# Side-chain requirements for a nanobody against a Halohasta Tat signal sequence protein

The site considered here asks a binder to cover exposed hydrophobic side chains on β-strands while accommodating the charged groups around them and the polar backbone of an adjoining loop. The target is a Halohasta protein annotated as a Tat (twin-arginine translocation) pathway signal sequence, and the binder is a nanobody. All structures and outcomes are model predictions, and experiments could show otherwise.

Target sequence: MVRHPISRRSLLATTAAGVAGLAGCTSAGEGDCRTAFDGIATVDISSMEIYDIEAAAGQRLYLNFRRLDGPRASLSVFGPNEESLLRLQNVDRLERVFEVSEPGTYSVVTRNESTDGSGRWETTVTVYRGWCGDVF

Starting nanobody: EVQLVESGGGLVQPGGSLRLSCAASGFTLRRKVMAWFRQAPGKEREFVAESFGSYVLGYGASVVGRFTMSRDDSKNTVYLQMNSLRAEDTAVYYCAANSRGYGSGRYGYWGQGTLVTVSS

Numbering is sequential along each chain and follows no antibody scheme. All mutations are in the binder, and target residues are labelled as such. Each variant is built on and compared with the reference, the best design up to that point.

## 1. Phe52Leu/Gly58Glu/Arg106His

With Phe52Leu/Gly58Glu/Arg106His, predicted binding drops sharply, and no reliable complex emerges. In the reference, CDR2 Phe52 lies against target Phe78, Ser107 and Val109, whereas Gly58 and Arg106 make little or no contact. Leucine may cover this patch less well than an aromatic ring, but the three mutations are not separated.

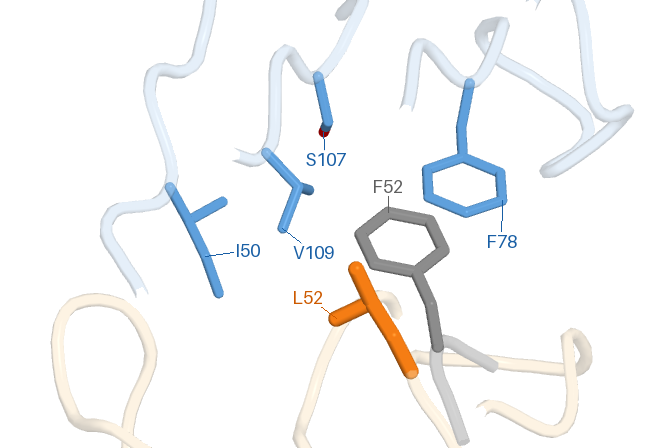
Phe52Leu beside target Ile50, Phe78, Ser107 and Val109, with the old side chain gray, the new one orange and target residues blue. These views use one predicted model apiece and draw its polar contacts as dashes; some don't hold up in repeat predictions, and the text doesn't count them.

## 2. Ser54Arg

The Ser54Arg variant is expected to bind about as well as the reference. CDR2 Ser54 hydrogen-bonds to target Glu82 through both side chain and backbone. Arginine keeps the backbone bond, rests against Glu82, forms a salt bridge with it and reaches the backbone of target Asn81. The cost of desolvating and ordering a long charged side chain may offset these additions. The starting design remains the reference.

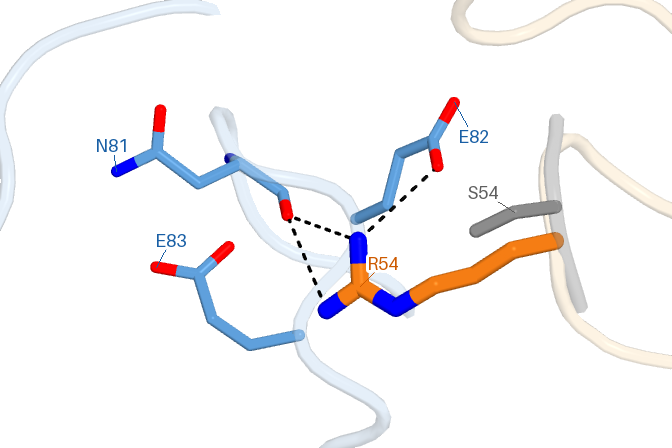
Ser54Arg with target Asn81, Glu82 and Glu83.

## 3. Arg31Trp/Tyr55Phe/Arg100Lys

Computed affinity decreases greatly following Arg31Trp/Tyr55Phe/Arg100Lys, and the binder's placement becomes uncertain. The side chain of CDR1 Arg31 hydrogen-bonds to target Ser107 and the backbone of target Gly79 and Thr105, a network that tryptophan's single donor is unlikely to reproduce. Tyr55 also loses its hydroxyl, and Arg100, which pairs with target Asp52, becomes a shorter cation. Any of these could contribute.

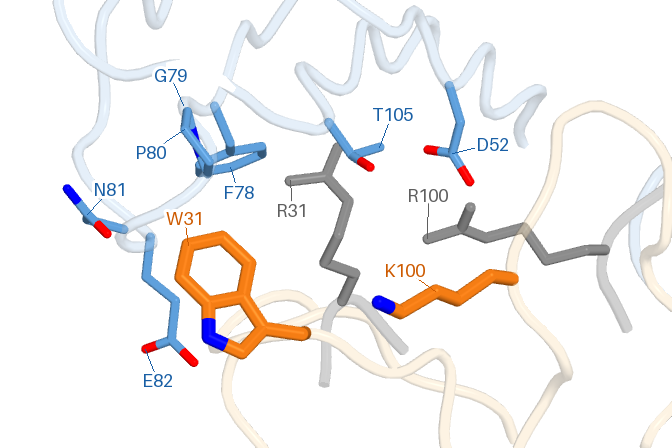
Arg31Trp and Arg100Lys near target Asp52, Gly79, Glu82 and Thr105.

## 4. Arg30Gly/Gly103Ser/Arg106Ser

Arg30Gly/Gly103Ser/Arg106Ser is predicted to be highly detrimental, leaving no dependable binding mode. CDR3 Gly103 has no stable contact and Arg106 only grazes target Ser47, but Arg30 hydrogen-bonds to the backbone of target Pro80. Glycine removes that donor and may loosen CDR1, a plausible though untested explanation.

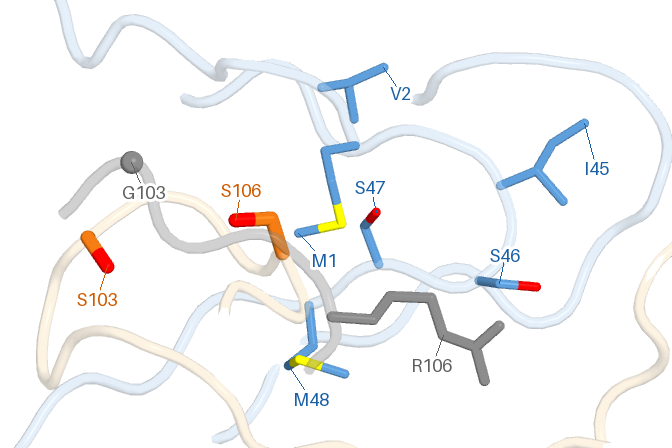
Arg106Ser and Gly103Ser near target Ser46, Ser47 and Met48.

## 5. Gly53His/Tyr55Ala/Asn98Ile

When Gly53His/Tyr55Ala/Asn98Ile is modelled, the complex is strongly destabilized and has no well-defined arrangement. Alanine removes the ring that Tyr55 lays against target Phe78, Ser84 and Arg87. Histidine adds bulk where Gly53 brushes target Glu82, and Asn98 has only marginal contact with target Met48 and Ile50. Lost packing and crowding are both possible causes.

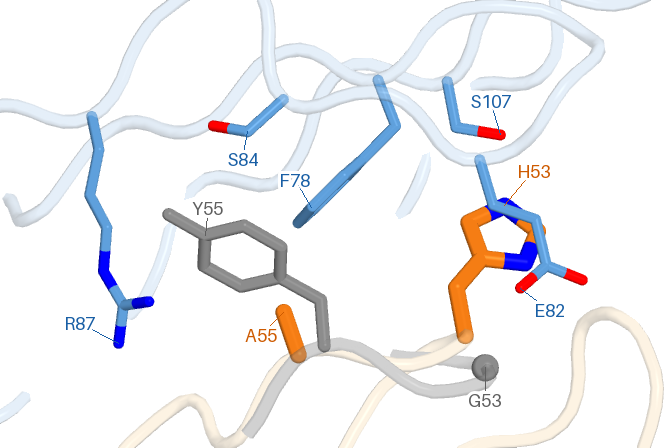
Tyr55Ala and Gly53His with target Phe78, Glu82, Ser84 and Arg87.

## 6. Leu57Met/Gly101Ser/Gly103Ser

With Leu57Met/Gly101Ser/Gly103Ser, predicted binding improves. CDR2 Leu57 contacts target Phe78, Arg87 and Arg111, while Met57 in this model retains only Phe78. Ser101 makes no lasting contact and Ser103 just reaches target Glu49. The contacts do not explain the gain, although replacing two glycines might stiffen CDR3. All three mutations are carried forward.

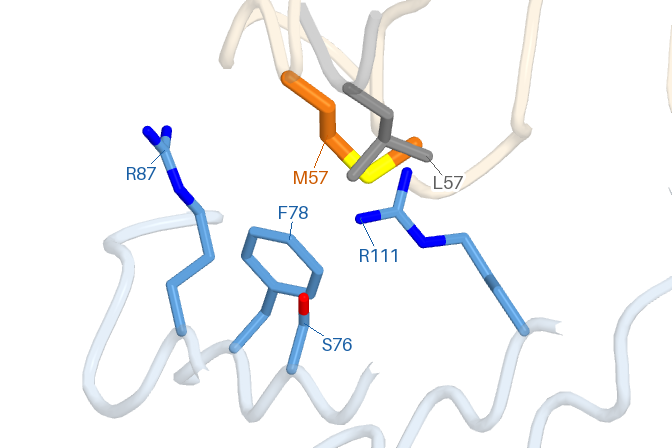
Leu57Met with target Ser76, Phe78, Arg87 and Arg111.

## 7. Tyr55His

The Tyr55His variant is predicted to bind more tightly than the reference. Tyr55 now sits against target Phe78 and Ser84 and hydrogen-bonds to target Arg87. Histidine keeps only the Phe78 contact and adds a hydrogen bond to the backbone of target Glu82. Elsewhere, Arg31 gains a salt bridge with target Asp52, and Phe47 and Glu50 pack against target Ser46 and Met48, respectively. A compact polar ring appears to serve both the aromatic patch and the adjoining loop. His55 enters the reference.

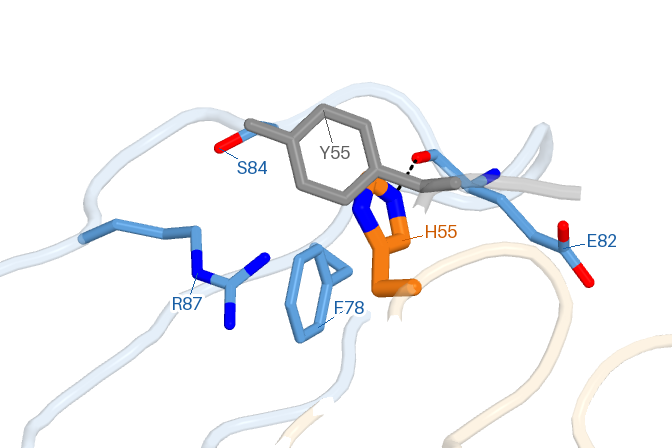
Tyr55His with target Phe78, Glu82, Ser84 and Arg87.

## 8. Ser54Arg/Ser99Lys/Arg106Lys

Computed affinity increases following Ser54Arg/Ser99Lys/Arg106Lys. Arg54 again forms a salt bridge with target Glu82, and its side chain now bonds to the backbone of both target Asn81 and Glu82. Neither CDR3 position holds a contact before or after, but Arg30 and Ser104 gain hydrogen bonds to target Asn81 and Ser47, respectively. Because Ser54Arg alone was neutral in the starting design, the gain may depend on the new background or on the lysines. All three mutations are retained.

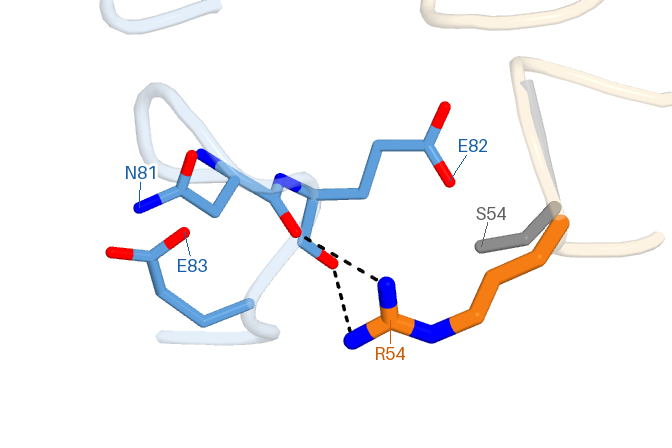
Ser54Arg with target Asn81, Glu82 and Glu83.

## 9. Leu29Val/Arg30Leu/Arg31Tyr

Leu29Val/Arg30Leu/Arg31Tyr is predicted to harm binding severely, and the model cannot place the binder with confidence. Leu29 is peripheral, but Arg30 bonds to target Pro80 and Asn81, and Arg31 links target Asp52, Gly79, Thr105 and Ser107. Removing both guanidinium groups probably leaves this polar region short of donors and positive charge.

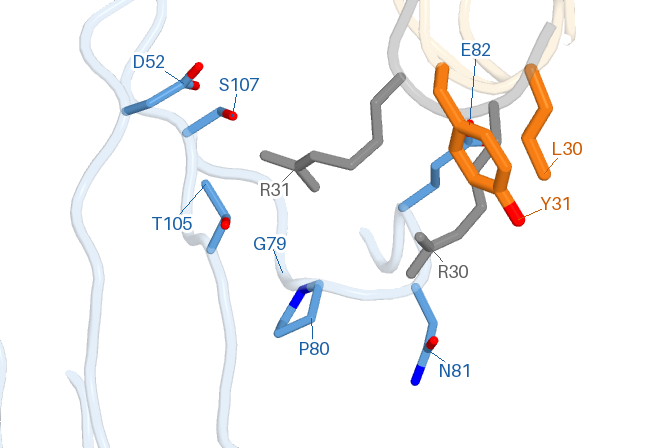
Arg31Tyr and Arg30Leu, laid onto the reference pose, near target Asp52, Pro80, Asn81 and Thr105.

## 10. Gly53Glu/Gly58Met/Ser104Leu

Modelling Gly53Glu/Gly58Met/Ser104Leu gives a much less stable complex of uncertain geometry. Leucine cannot keep the hydrogen bond from Ser104 to target Ser47. Glu53 would bring negative charge close to target Glu82, and Met58 adds bulk near target Arg111. Their separate effects are unknown.

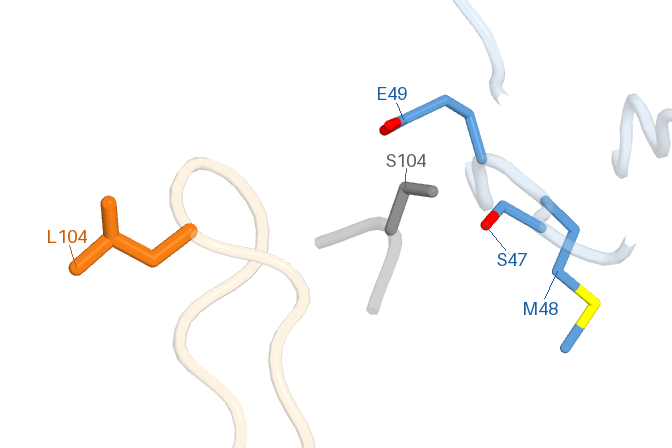
Ser104Leu, laid onto the reference pose, with target Ser47, Met48 and Glu49.

## 11. Arg31Gln/His55Ile/Ser104His

With Arg31Gln/His55Ile/Ser104His, predicted binding falls steeply. Gln31 still bonds to target Glu82 and the backbone of target Thr105, but loses target Asp52, Gly79 and Ser107. Ile55 keeps the packing on target Phe78 without histidine's hydrogen bond, and His104 no longer bonds to target Ser47. Polar contacts thus thin out at all three positions, which probably accounts for the loss.

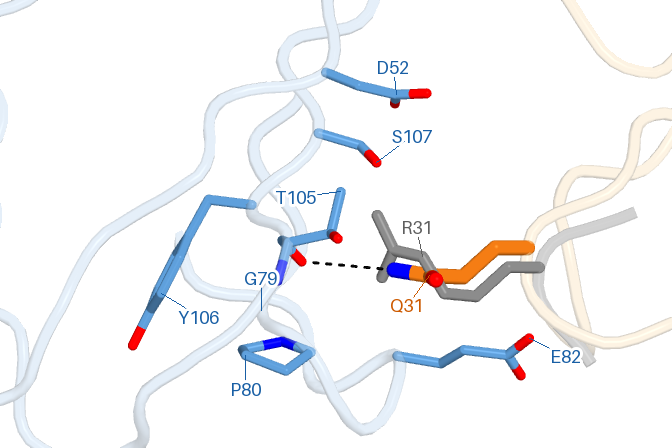
Arg31Gln with target Asp52, Gly79, Glu82, Thr105 and Ser107.

## 12. Val56Glu/Met57Glu/Ser103Lys

The Val56Glu/Met57Glu/Ser103Lys variant is expected to bind far more weakly, and no credible complex is found. In the current reference, Met57 spans target Met48, Phe78, Val109 and Arg111. Val56 bonds to target Arg87 through its backbone, and Ser103 has no persistent contact. Despite the nearby arginines, a carboxylate at position 57 would meet a largely hydrophobic surface, a likely penalty.

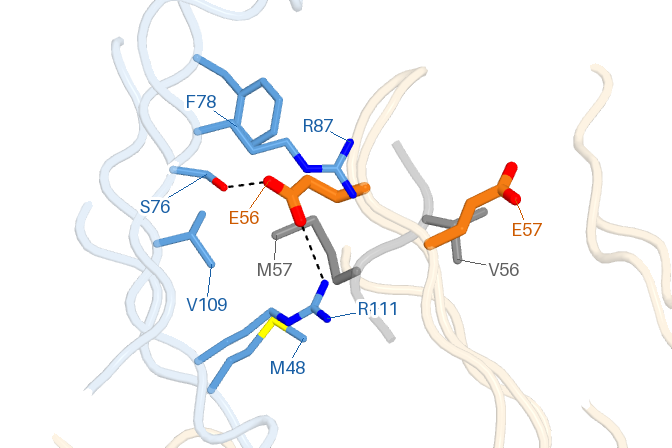
Met57Glu and Val56Glu with target Met48, Phe78, Arg87, Val109 and Arg111.

## 13. Gly53Ala/Tyr102Thr/Gly105Pro

Computed affinity decreases following Gly53Ala/Tyr102Thr/Gly105Pro. CDR3 Tyr102 covers target Met48 and Ile50, and threonine loses both contacts. Ala53 gains packing against target Glu82, while Pro105 gives up a slight contact with target Ser47. The Arg31 salt bridge to target Asp52 also disappears. Lost aromatic coverage is a reasonable explanation, though proline may also reshape the loop.

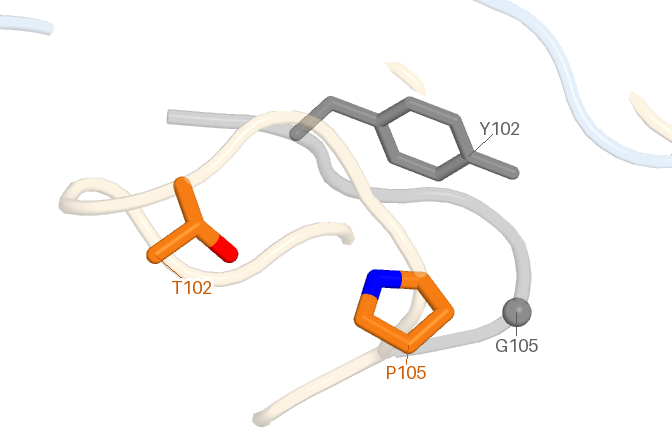
Tyr102Thr and Gly105Pro, with the old binder laid onto the new pose and no target residue close enough to draw.

## 14. Arg30Ser/Arg31Asn/Gly58Ser

Arg30Ser/Arg31Asn/Gly58Ser is predicted to be very unfavorable for binding. Ser30 loses the bonds to target Pro80 and Asn81, and Asn31 keeps only its backbone bond to target Glu82. Position 58 stays in marginal contact with target Arg111, while Met57 and Tyr102 each lose some packing. Short polar side chains apparently cannot reach the arginines' partners.

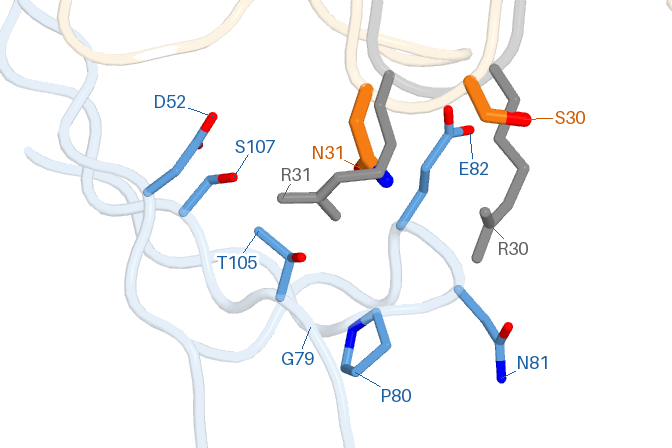
Arg31Asn and Arg30Ser with target Asp52, Pro80, Asn81, Glu82 and Thr105.

## 15. Met57Trp

When Met57Trp is modelled, the complex is greatly destabilized. Tryptophan touches the same target residues as methionine (Met48, Phe78, Val109 and Arg111), but the backbone hydrogen bond to Arg111 is lost. In CDR1, Arg30 releases target Asn81, and Arg31 releases target Gly79 and Ser107. The bulky, rigid indole may shift the binder enough to disturb these distant bonds.

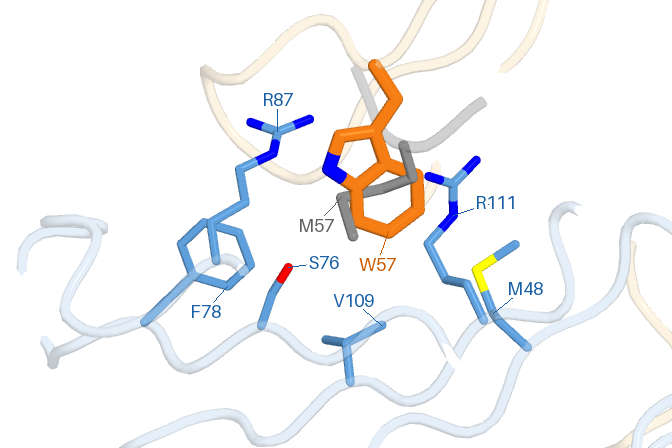
Met57Trp with target Met48, Phe78, Val109 and Arg111.

## 16. Arg31His/Glu50Thr/His55Ile

With Arg31His/Glu50Thr/His55Ile, predicted binding declines heavily, and the binder's position is unresolved. His31 is shorter than arginine and mostly uncharged, Thr50 cannot keep the salt bridge from Glu50 to target Arg111, and Ile55 has no side-chain donor for target Glu82. Three polar anchors are altered together, so none can be singled out.

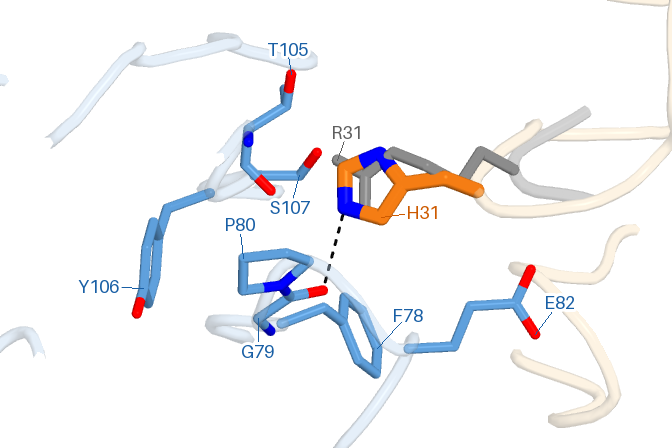
Arg31His with target Gly79, Glu82, Thr105 and Ser107.

## 17. Arg31Tyr

The Arg31Tyr variant is predicted to bind much more weakly than the reference. Tyrosine packs against target Pro80 and Glu82, bonds to the Pro80 backbone and keeps its own backbone bond to Glu82. However, it loses the salt bridge to target Asp52 and the bonds to target Gly79, Thr105 and Ser107. This isolated mutation suggests that new packing cannot replace arginine's charge and multiple donors, consistent with every other replacement tried here.

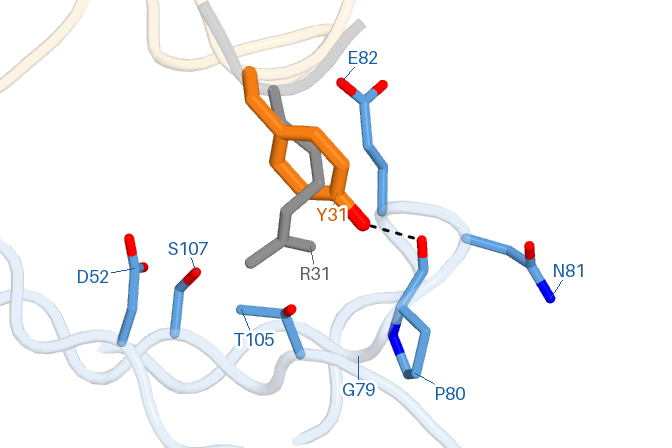
Arg31Tyr with target Asp52, Gly79, Pro80, Glu82, Thr105 and Ser107.

## What the predictions favor

The best design is variant 8, which carries Ser54Arg/Tyr55His/Leu57Met/Ser99Lys/Gly101Ser/Gly103Ser/Arg106Lys. It is predicted to bind far better than the starting nanobody, and its interface is modelled with confidence.

Final nanobody: EVQLVESGGGLVQPGGSLRLSCAASGFTLRRKVMAWFRQAPGKEREFVAESFGRHVMGYGASVVGRFTMSRDDSKNTVYLQMNSLRAEDTAVYYCAANKRSYSSGKYGYWGQGTLVTVSS

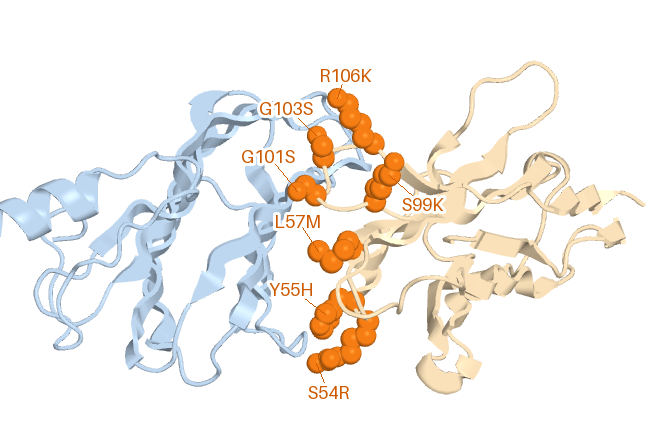
The final complex, with the target pale blue, the binder pale orange and the side chains that differ from the start as orange spheres.

Along the target's loop and neighboring acidic groups, the predictions favor long cationic donors. The evidence is strongest for binder Arg31, which ties together target Asp52, Gly79, Thr105 and Ser107. Arg30 engages target Pro80 and Asn81, while Arg54 and framework Arg71 pair with target Glu82, although Arg54 alone brings no predicted gain. Binder Glu50 supplies the complementary charge for target Arg111.

Over target Met48, Ile50, Phe78 and Val109, the favored design places aromatic rings at binder positions 52 and 102 and a flexible methionine at 57. Position 55 does best with histidine, which touches target Phe78 while bonding to the loop backbone.

The clearest changes to avoid are replacing Arg31 and placing tryptophan at 57. Acidic residues at 56 and 57, side chains at Gly53 or Gly58, and loss of Arg30 or Ser104 also accompany weaker predicted binding, but only in combination with other mutations.